# Fitting a minibinder to an HPA2-like acetyltransferase

A leucine on a proline-rich loop is our landmark on the target, a histone acetyltransferase HPA2-like acetyltransferase from Simiduia. Facing it is a helical minibinder of 67 residues.

Here is the target: MGSDLLTTYYLHMTDPTQAVLTPLPESAELTRIVPARAEINQAFYLAVGEPWGWTDKADWTANQWRAYVQGHGHALAATPVESIHTWVLQDKGEDAGYFELARSGTEAEVRYFGLLPSAIGRGLGAGLLSCAVAQAWALGVERVWVHTCTLDHPVALANYKKRGFQLYHTETEPV

And here is the starting binder: MSAAEMLFKFLQGEKEIREPIKKILKKYISEEEANEALDKAMEAAEKGEFNFKATNKILRILEKDEQ

Here is the predicted structure of the unmutated complex.
């Protein structure tokens, strides 16, 4: 790879009043997936992440996904280490995107967030991220955080900042 | 106080903020509709959940009023 530096930005909020919320249009519906259904997480991860090269779970088996949504983490720990909260966005009756929150202790991570390719460019991203932030704070945590890298959607960093996330750490590494 | 700040104080259980929010909502919807949206949003928040429809409705009105 050419210049081939991977920069990862870490952003957070430590007070809910830092959030800048944008509502979704009235045509939108947001549905929490309860009980957990690993096949939904897998399908949205693959469809949303495909344009951005999401690779960390791209080759996971169905069993790995089932353990994950039950909170066993990336290392598939024998006992749950977090809770996974999944929401699916529909717009005008069609799937449009999703987000996953991972709660551990007093912190929540916006771990996966995005729109399906068919829904990009309709102004839904800010509202969906606002819902993710609002849901994260509703869990009663003290800190909401996210990370994004230079391989993601080129406006992702700016979008997180516009929602009130503050950059607190940056890592750069050769790829 | 911004629309987002009022909403989050309400969702975190700050009881005194409900009436200021409802006063704003009543400019645009009935008191019954305002109470229903606030009740549904708080009911979900007390369970650590997020009622999208109720919360989105409140936010849309609060932002409209700021303009």
């Amino acid at each position: 790879m050419g210049s081939d530096l991977l920069t990862t930005y870490y952003l957070h909020m430590t007070d809910p009043t830092q959030a800048v919320l944008t509502p979704l249009p009235e045509s939108a519906e947001l549905t929490r997936i309860v009980p957990a259904r690993a096949e939904i997480n897998q399908a949205f991860y693959l469809a949303v992440g495909e344009p951005w090269g999401w690779t960390d779970k791209a080759d996971w088996t169905a069993n790995q996904w089932r353990a994950y949504v039950q909170g066993h983490g990336h290392a598939l720990a024998a006992t749950p280490v977090e809770s996974i909260h999944t929401w699916v966005l529909q717009d005008k009756g069609e799937d449009a995107g999703y987000f996953e929150l991972a709660r551990s202790g007093t912190e929540a991570e916006v771990r996966y967030f995005g729109l399906l390719p068919s829904a990009i460019g309709r102004g839904l991203g800010a509202g969906l991220l606002s819902c993710a932030v609002a849901q994260a704070w509703a869990l009663g945590v003290e800190r909401v955080w996210v990370h994004t890298c230079t391989l993601d959607h080129p406006v992702a960093l700016a979008n997180y900042k516009k929602r009130g996330f503050q950059l607190y750490h940056t890592e750069t590494e050769p790829v | 106080m911004s629309a987002a700040e009022m909403l989050f104080k309400f969702l975190q259980g700050e009881k005194e903020i409900r009436e200021p929010i409802k006063k704003i909502l009543k400019k645009y919807i009935s008191e019954e509709e305002a109470n229903e949206a606030l009740d549904k949003a708080m009911e979900a928040a007390e369970k650590g959940e997020f009622n999208f429809k109720a919360t989105n409705k409140i936010l849309r009105i609060l932002e409209k009023d700021e303009q």

Structures and effects on binding alike are computed rather than measured, and each verdict reflects a model's judgement of the interface. Each candidate makes one mutation in the best design so far and is compared with it.

## The binder's loop and fourth helix

We begin with E49F, in a binder loop, which is predicted to weaken binding sharply. The glutamate only grazes the target's R32, Q135 and A138, yet with phenylalanine the binder cannot be placed reliably. Such light contacts do not explain so large an effect, though a polar residue may suit this loop better.

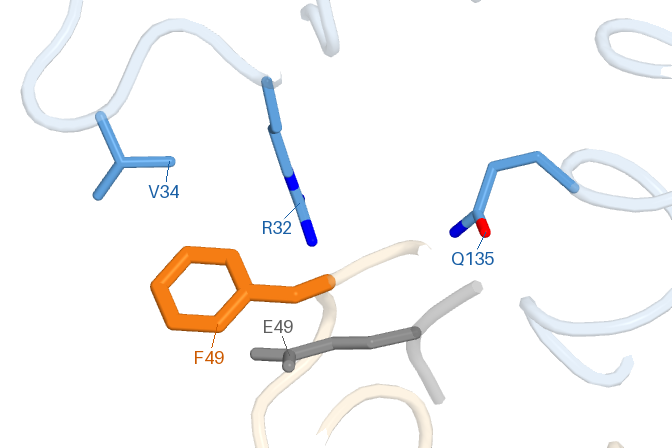
E49F is shown with the old side chain in gray, the new one in orange, and target residues R32, V34 and Q135 in blue. Here and below, any dashes link polar atoms that lie close in one sampled model; the discussion ignores those that don't recur across predictions.

For F52I, in the fourth helix, the predicted effect is strongly negative. The phenylalanine nestles among the target's L24, A28, E29, L30 and C131, while the isoleucine candidate has no dependable bound arrangement. A smaller, branched side chain probably cannot fill the space as the flat ring does.

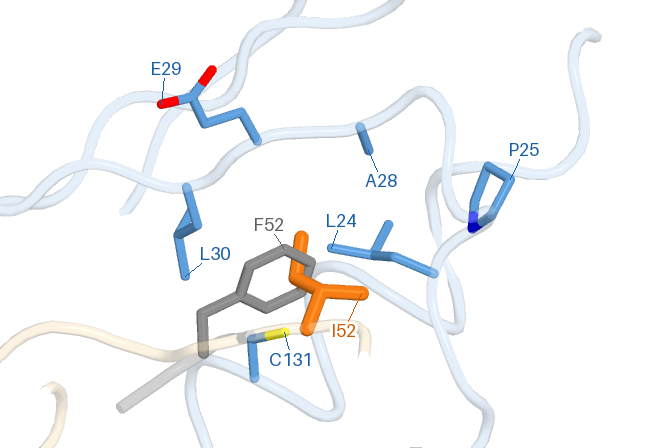
F52I is shown with target residues L24, P25, A28, E29, L30 and C131.

Further along that helix, L59K is predicted to weaken binding greatly. Leucine lies against the target's L21, our landmark, and P23. With lysine, the binder's placement becomes uncertain, plausibly because these nonpolar side chains offer a charge no partner. We keep the starting design.

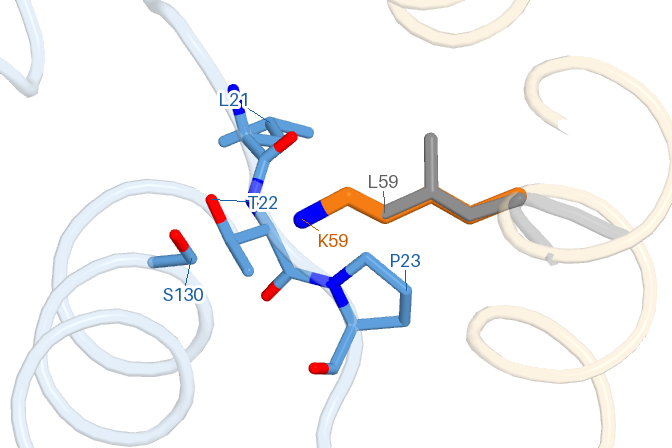
L59K is laid onto the earlier design's pose, beside target residues L21, T22, P23 and S130.

## The first helix and the target's loop

Now take A4S, in the binder's first helix: the predicted effect is strongly positive. Alanine touches only the target's L21. Serine keeps that contact, adds V20 and forms a hydrogen bond to the L21 backbone. Loops often leave backbone groups available, and a small hydroxyl seems well suited to reaching this one.

Elsewhere, binder F52 loses contact with target C131, binder N56 loses its hydrogen bond to the target's L24 backbone, and binder R60 loses its salt bridge with target E26. Even so, A4S carries forward.

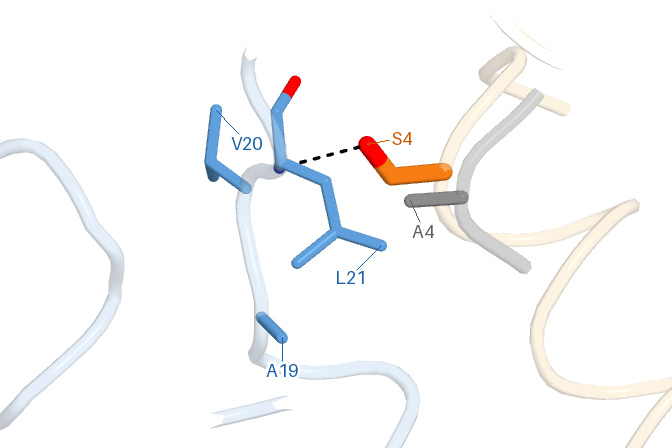
A4S is shown with target residues A19, V20 and L21.

One helical turn away, F8M is predicted to strengthen binding greatly. Phenylalanine contacts the target's P16, A19, L21, A134 and W137, and methionine retains only P16, L21 and W137. But binder K9 now reaches target T17, and binder Q12 and K53 gain hydrogen bonds to the target backbone at W137 and E26, respectively. Perhaps the slimmer, flexible chain lets its neighbours settle more comfortably. The best design so far is now A4S/F8M.

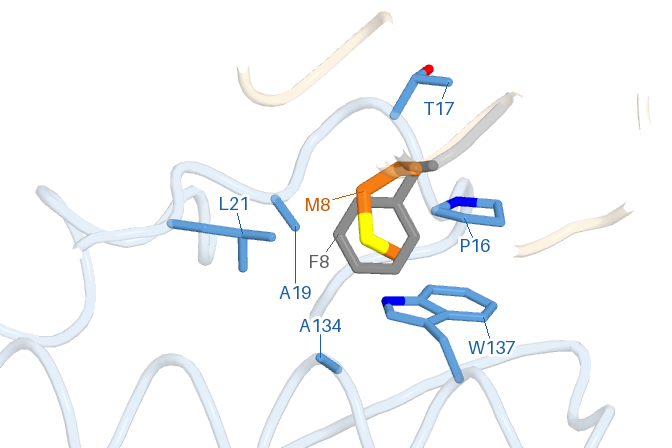
F8M is shown with target residues P16, T17, A19, L21, A134 and W137.

Back at binder position 4, S4W has a negative predicted effect. Tryptophan spreads across the target's A19, V20 and L21 but gives up serine's hydrogen bond. The contacts just gained by binder K9, Q12 and K53 also disappear, although binder N56 and R60 add packing. Bulk appears a poor substitute for the hydroxyl, so serine stays.

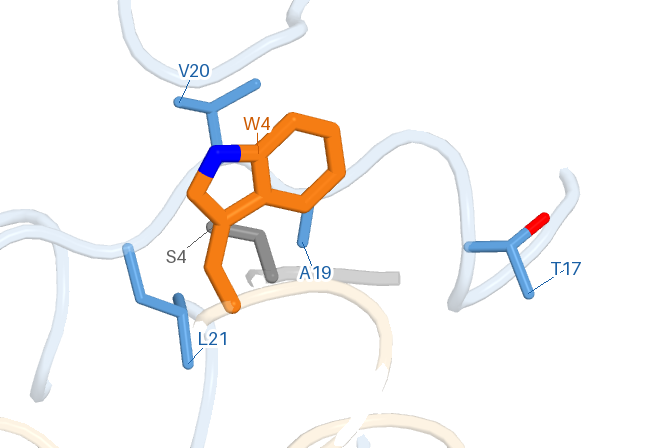
S4W is shown with target residues T17, A19, V20 and L21.

## Polar side chains on the fourth helix

With K53R, predicted binding is essentially unchanged. Lysine forms a salt bridge with the target's E29 and hydrogen bonds to the backbone of E26 and A28. Arginine keeps only the salt bridge, while binder R60 and E63 pick up contacts with target E26 and P23, respectively. These changes may offset one another.

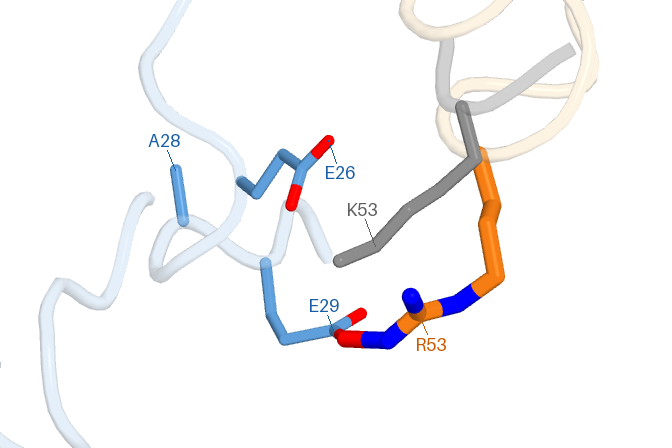
K53R is shown with target residues E26, A28 and E29.

What about removing the charge with K53N? The predicted effect is neutral. Asparagine makes no lasting contact with the target, and packing shifts around binder N56 and R60. The salt bridge to target E29 therefore seems dispensable, however attractive it looks. Neither replacement for the lysine is kept.

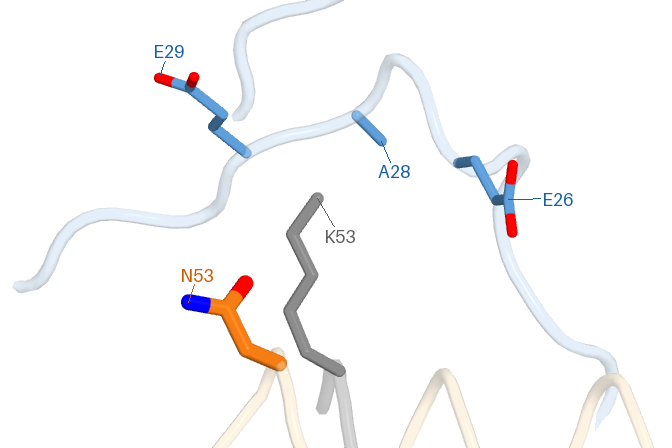
K53N is shown with target residues E26, A28 and E29.

N56S leaves predicted binding about where it is. Like asparagine, serine rests against the target's P23, and it adds a hydrogen bond to the L24 backbone. Meanwhile, binder Q12 loses its bond to target W137, which may cancel the gain. Asparagine remains.

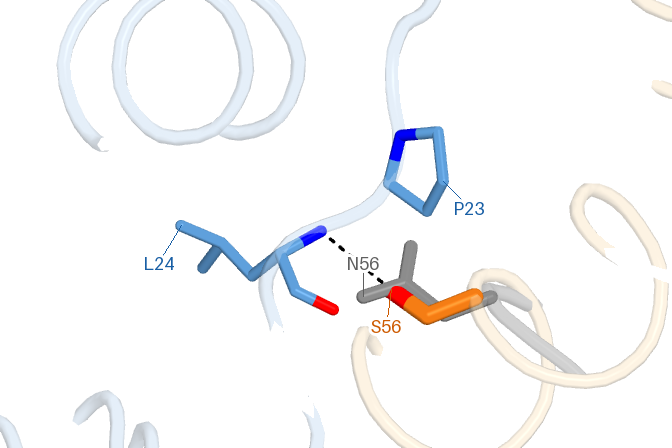
N56S is shown with target residues P23 and L24.

## Along the first and third helices

The next candidate, L7Y in the first helix, makes no appreciable difference to predicted binding. Leucine and tyrosine both merely brush the target's L21, and contacts elsewhere come and go. The position seems too peripheral for the ring to contribute.

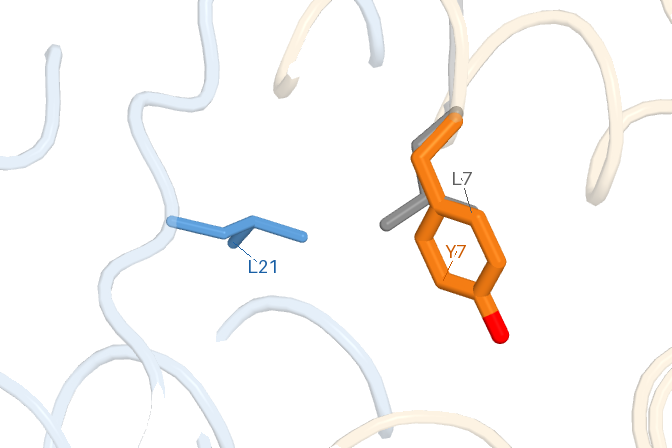
L7Y is shown with target residue L21.

In the third helix, K47R has a neutral predicted effect. Neither side chain holds a contact with the target, and the positive charge is preserved, so the interface presumably feels little difference.

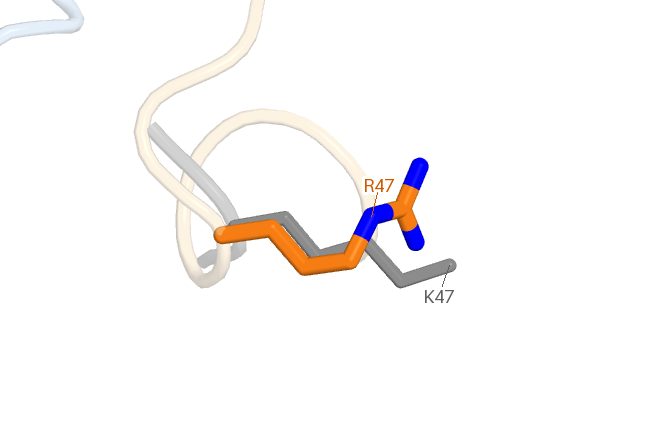
K47R is shown with no target residue near enough to draw.

For K9R, in the first helix, predicted binding holds level. Arginine leans on the target's T17 just as lysine does, suggesting that either long, basic side chain serves. The best design so far is still A4S/F8M.

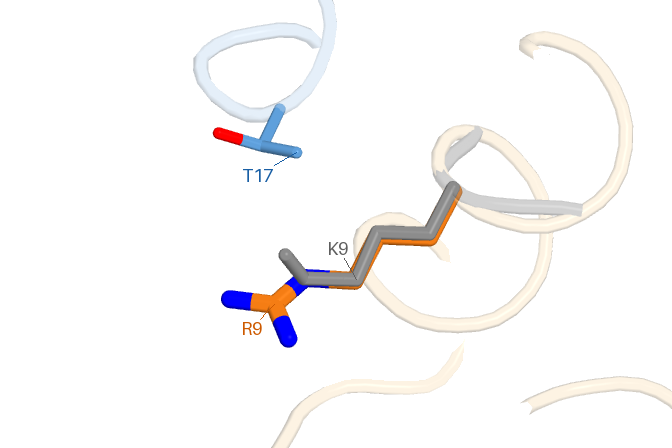
K9R is shown with target residue T17.

## Around the target's helix

In the binder's loop, F50V is predicted to strengthen binding. Phenylalanine sits against C131, A134 and Q135 on a target helix. Valine lets go of C131 but keeps the others, along with the hydrogen bond from its own backbone to Q135.

The neighbours respond. Binder F52 leaves the target's L24, A28 and E29 and meets W87, while binder N56 gains packing against target L24, and binder R60 against target E26. One reading is that the smaller valine makes room for the nearby ring to find a better seat. We carry A4S/F8M/F50V forward.

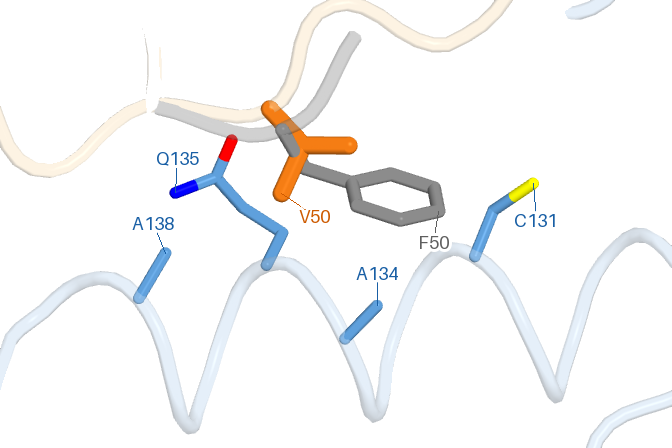
F50V is shown with target residues C131, A134, Q135 and A138.

On that background, the predicted effect of N56Y is negative. Asparagine contacts the target's P23 and L24 and now bonds to the L24 backbone. Tyrosine keeps the packing but extends to target C131 and bonds to that backbone instead, while binder F52 loses target W87. Since serine is tolerated here in the earlier background, crowding by the large ring is a reasonable explanation. We retain asparagine.

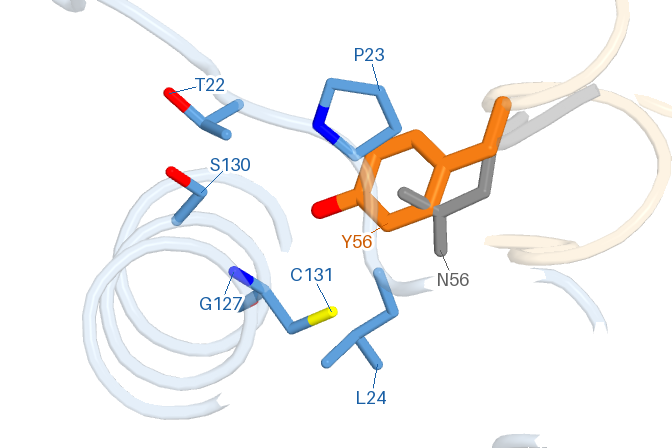
N56Y is shown with target residues T22, P23, L24, G127, S130 and C131.

## The flanks of the first helix

L7S is predicted neither to strengthen nor to weaken binding. Serine, like leucine, only skims the target's L21. Together with the tyrosine result, this suggests that the interface is fairly indifferent to size at binder position 7.

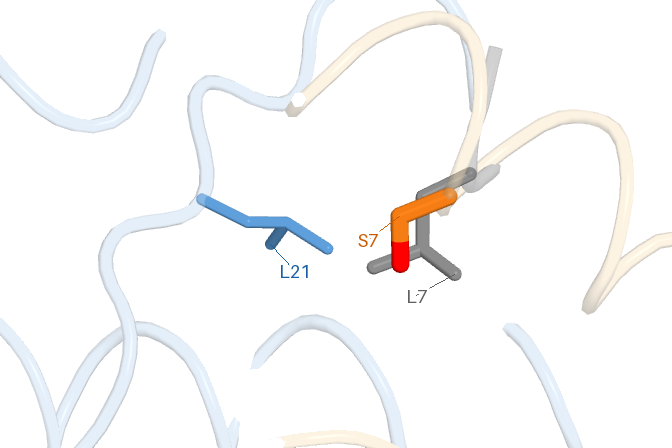
L7S is shown with target residue L21.

With E5A, we see no real change in predicted binding. Glutamate lies against the target's T17, which the shorter alanine hardly reaches, so that contact probably contributes little. Neither L7S nor E5A is carried forward.

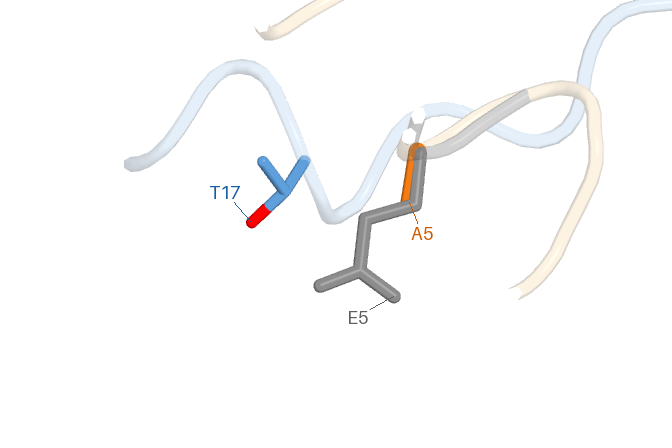
E5A is shown with target residue T17.

## The interface as a whole

The best design overall is A4S/F8M/F50V, which is predicted to bind much more strongly than the starting binder.

Here is its sequence: MSASEMLMKFLQGEKEIREPIKKILKKYISEEEANEALDKAMEAAEKGEVNFKATNKILRILEKDEQ

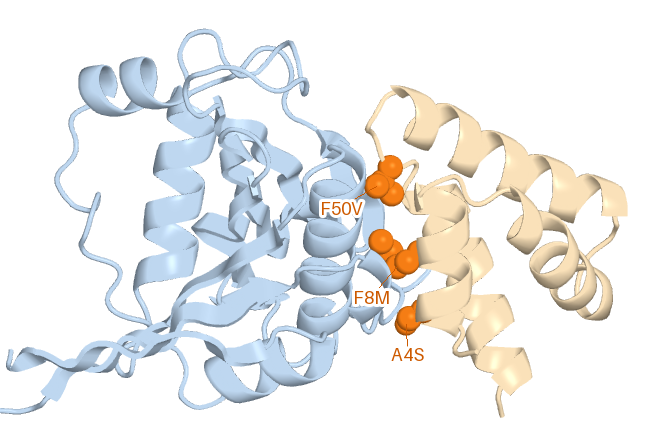
The final complex is shown with the target in pale blue, the binder in pale orange, and the side chains that differ from the start as orange spheres.

So what does this target want from a binder? The predictions favor nonpolar anchors on the fourth helix: phenylalanine at 52, against the target's L30, W87, C131 and Q135, and leucine at 59, over the target's L21, T22 and P23. They favor moderate size at the other nonpolar positions, with methionine at binder position 8 beside target P16, L21 and W137, and valine at binder position 50 beside target A134 and Q135.

They also favor compact polar side chains that bond to the backbone of the target's loop: serine at binder position 4, and asparagine or serine at 56. Binder positions 5, 7, 9, 47 and 53 tolerate the replacements tried. What the predictions advise against in the binder is a large aromatic ring at 4, 8, 49, 50 or 56, isoleucine in place of the ring at 52, and a charged lysine at 59.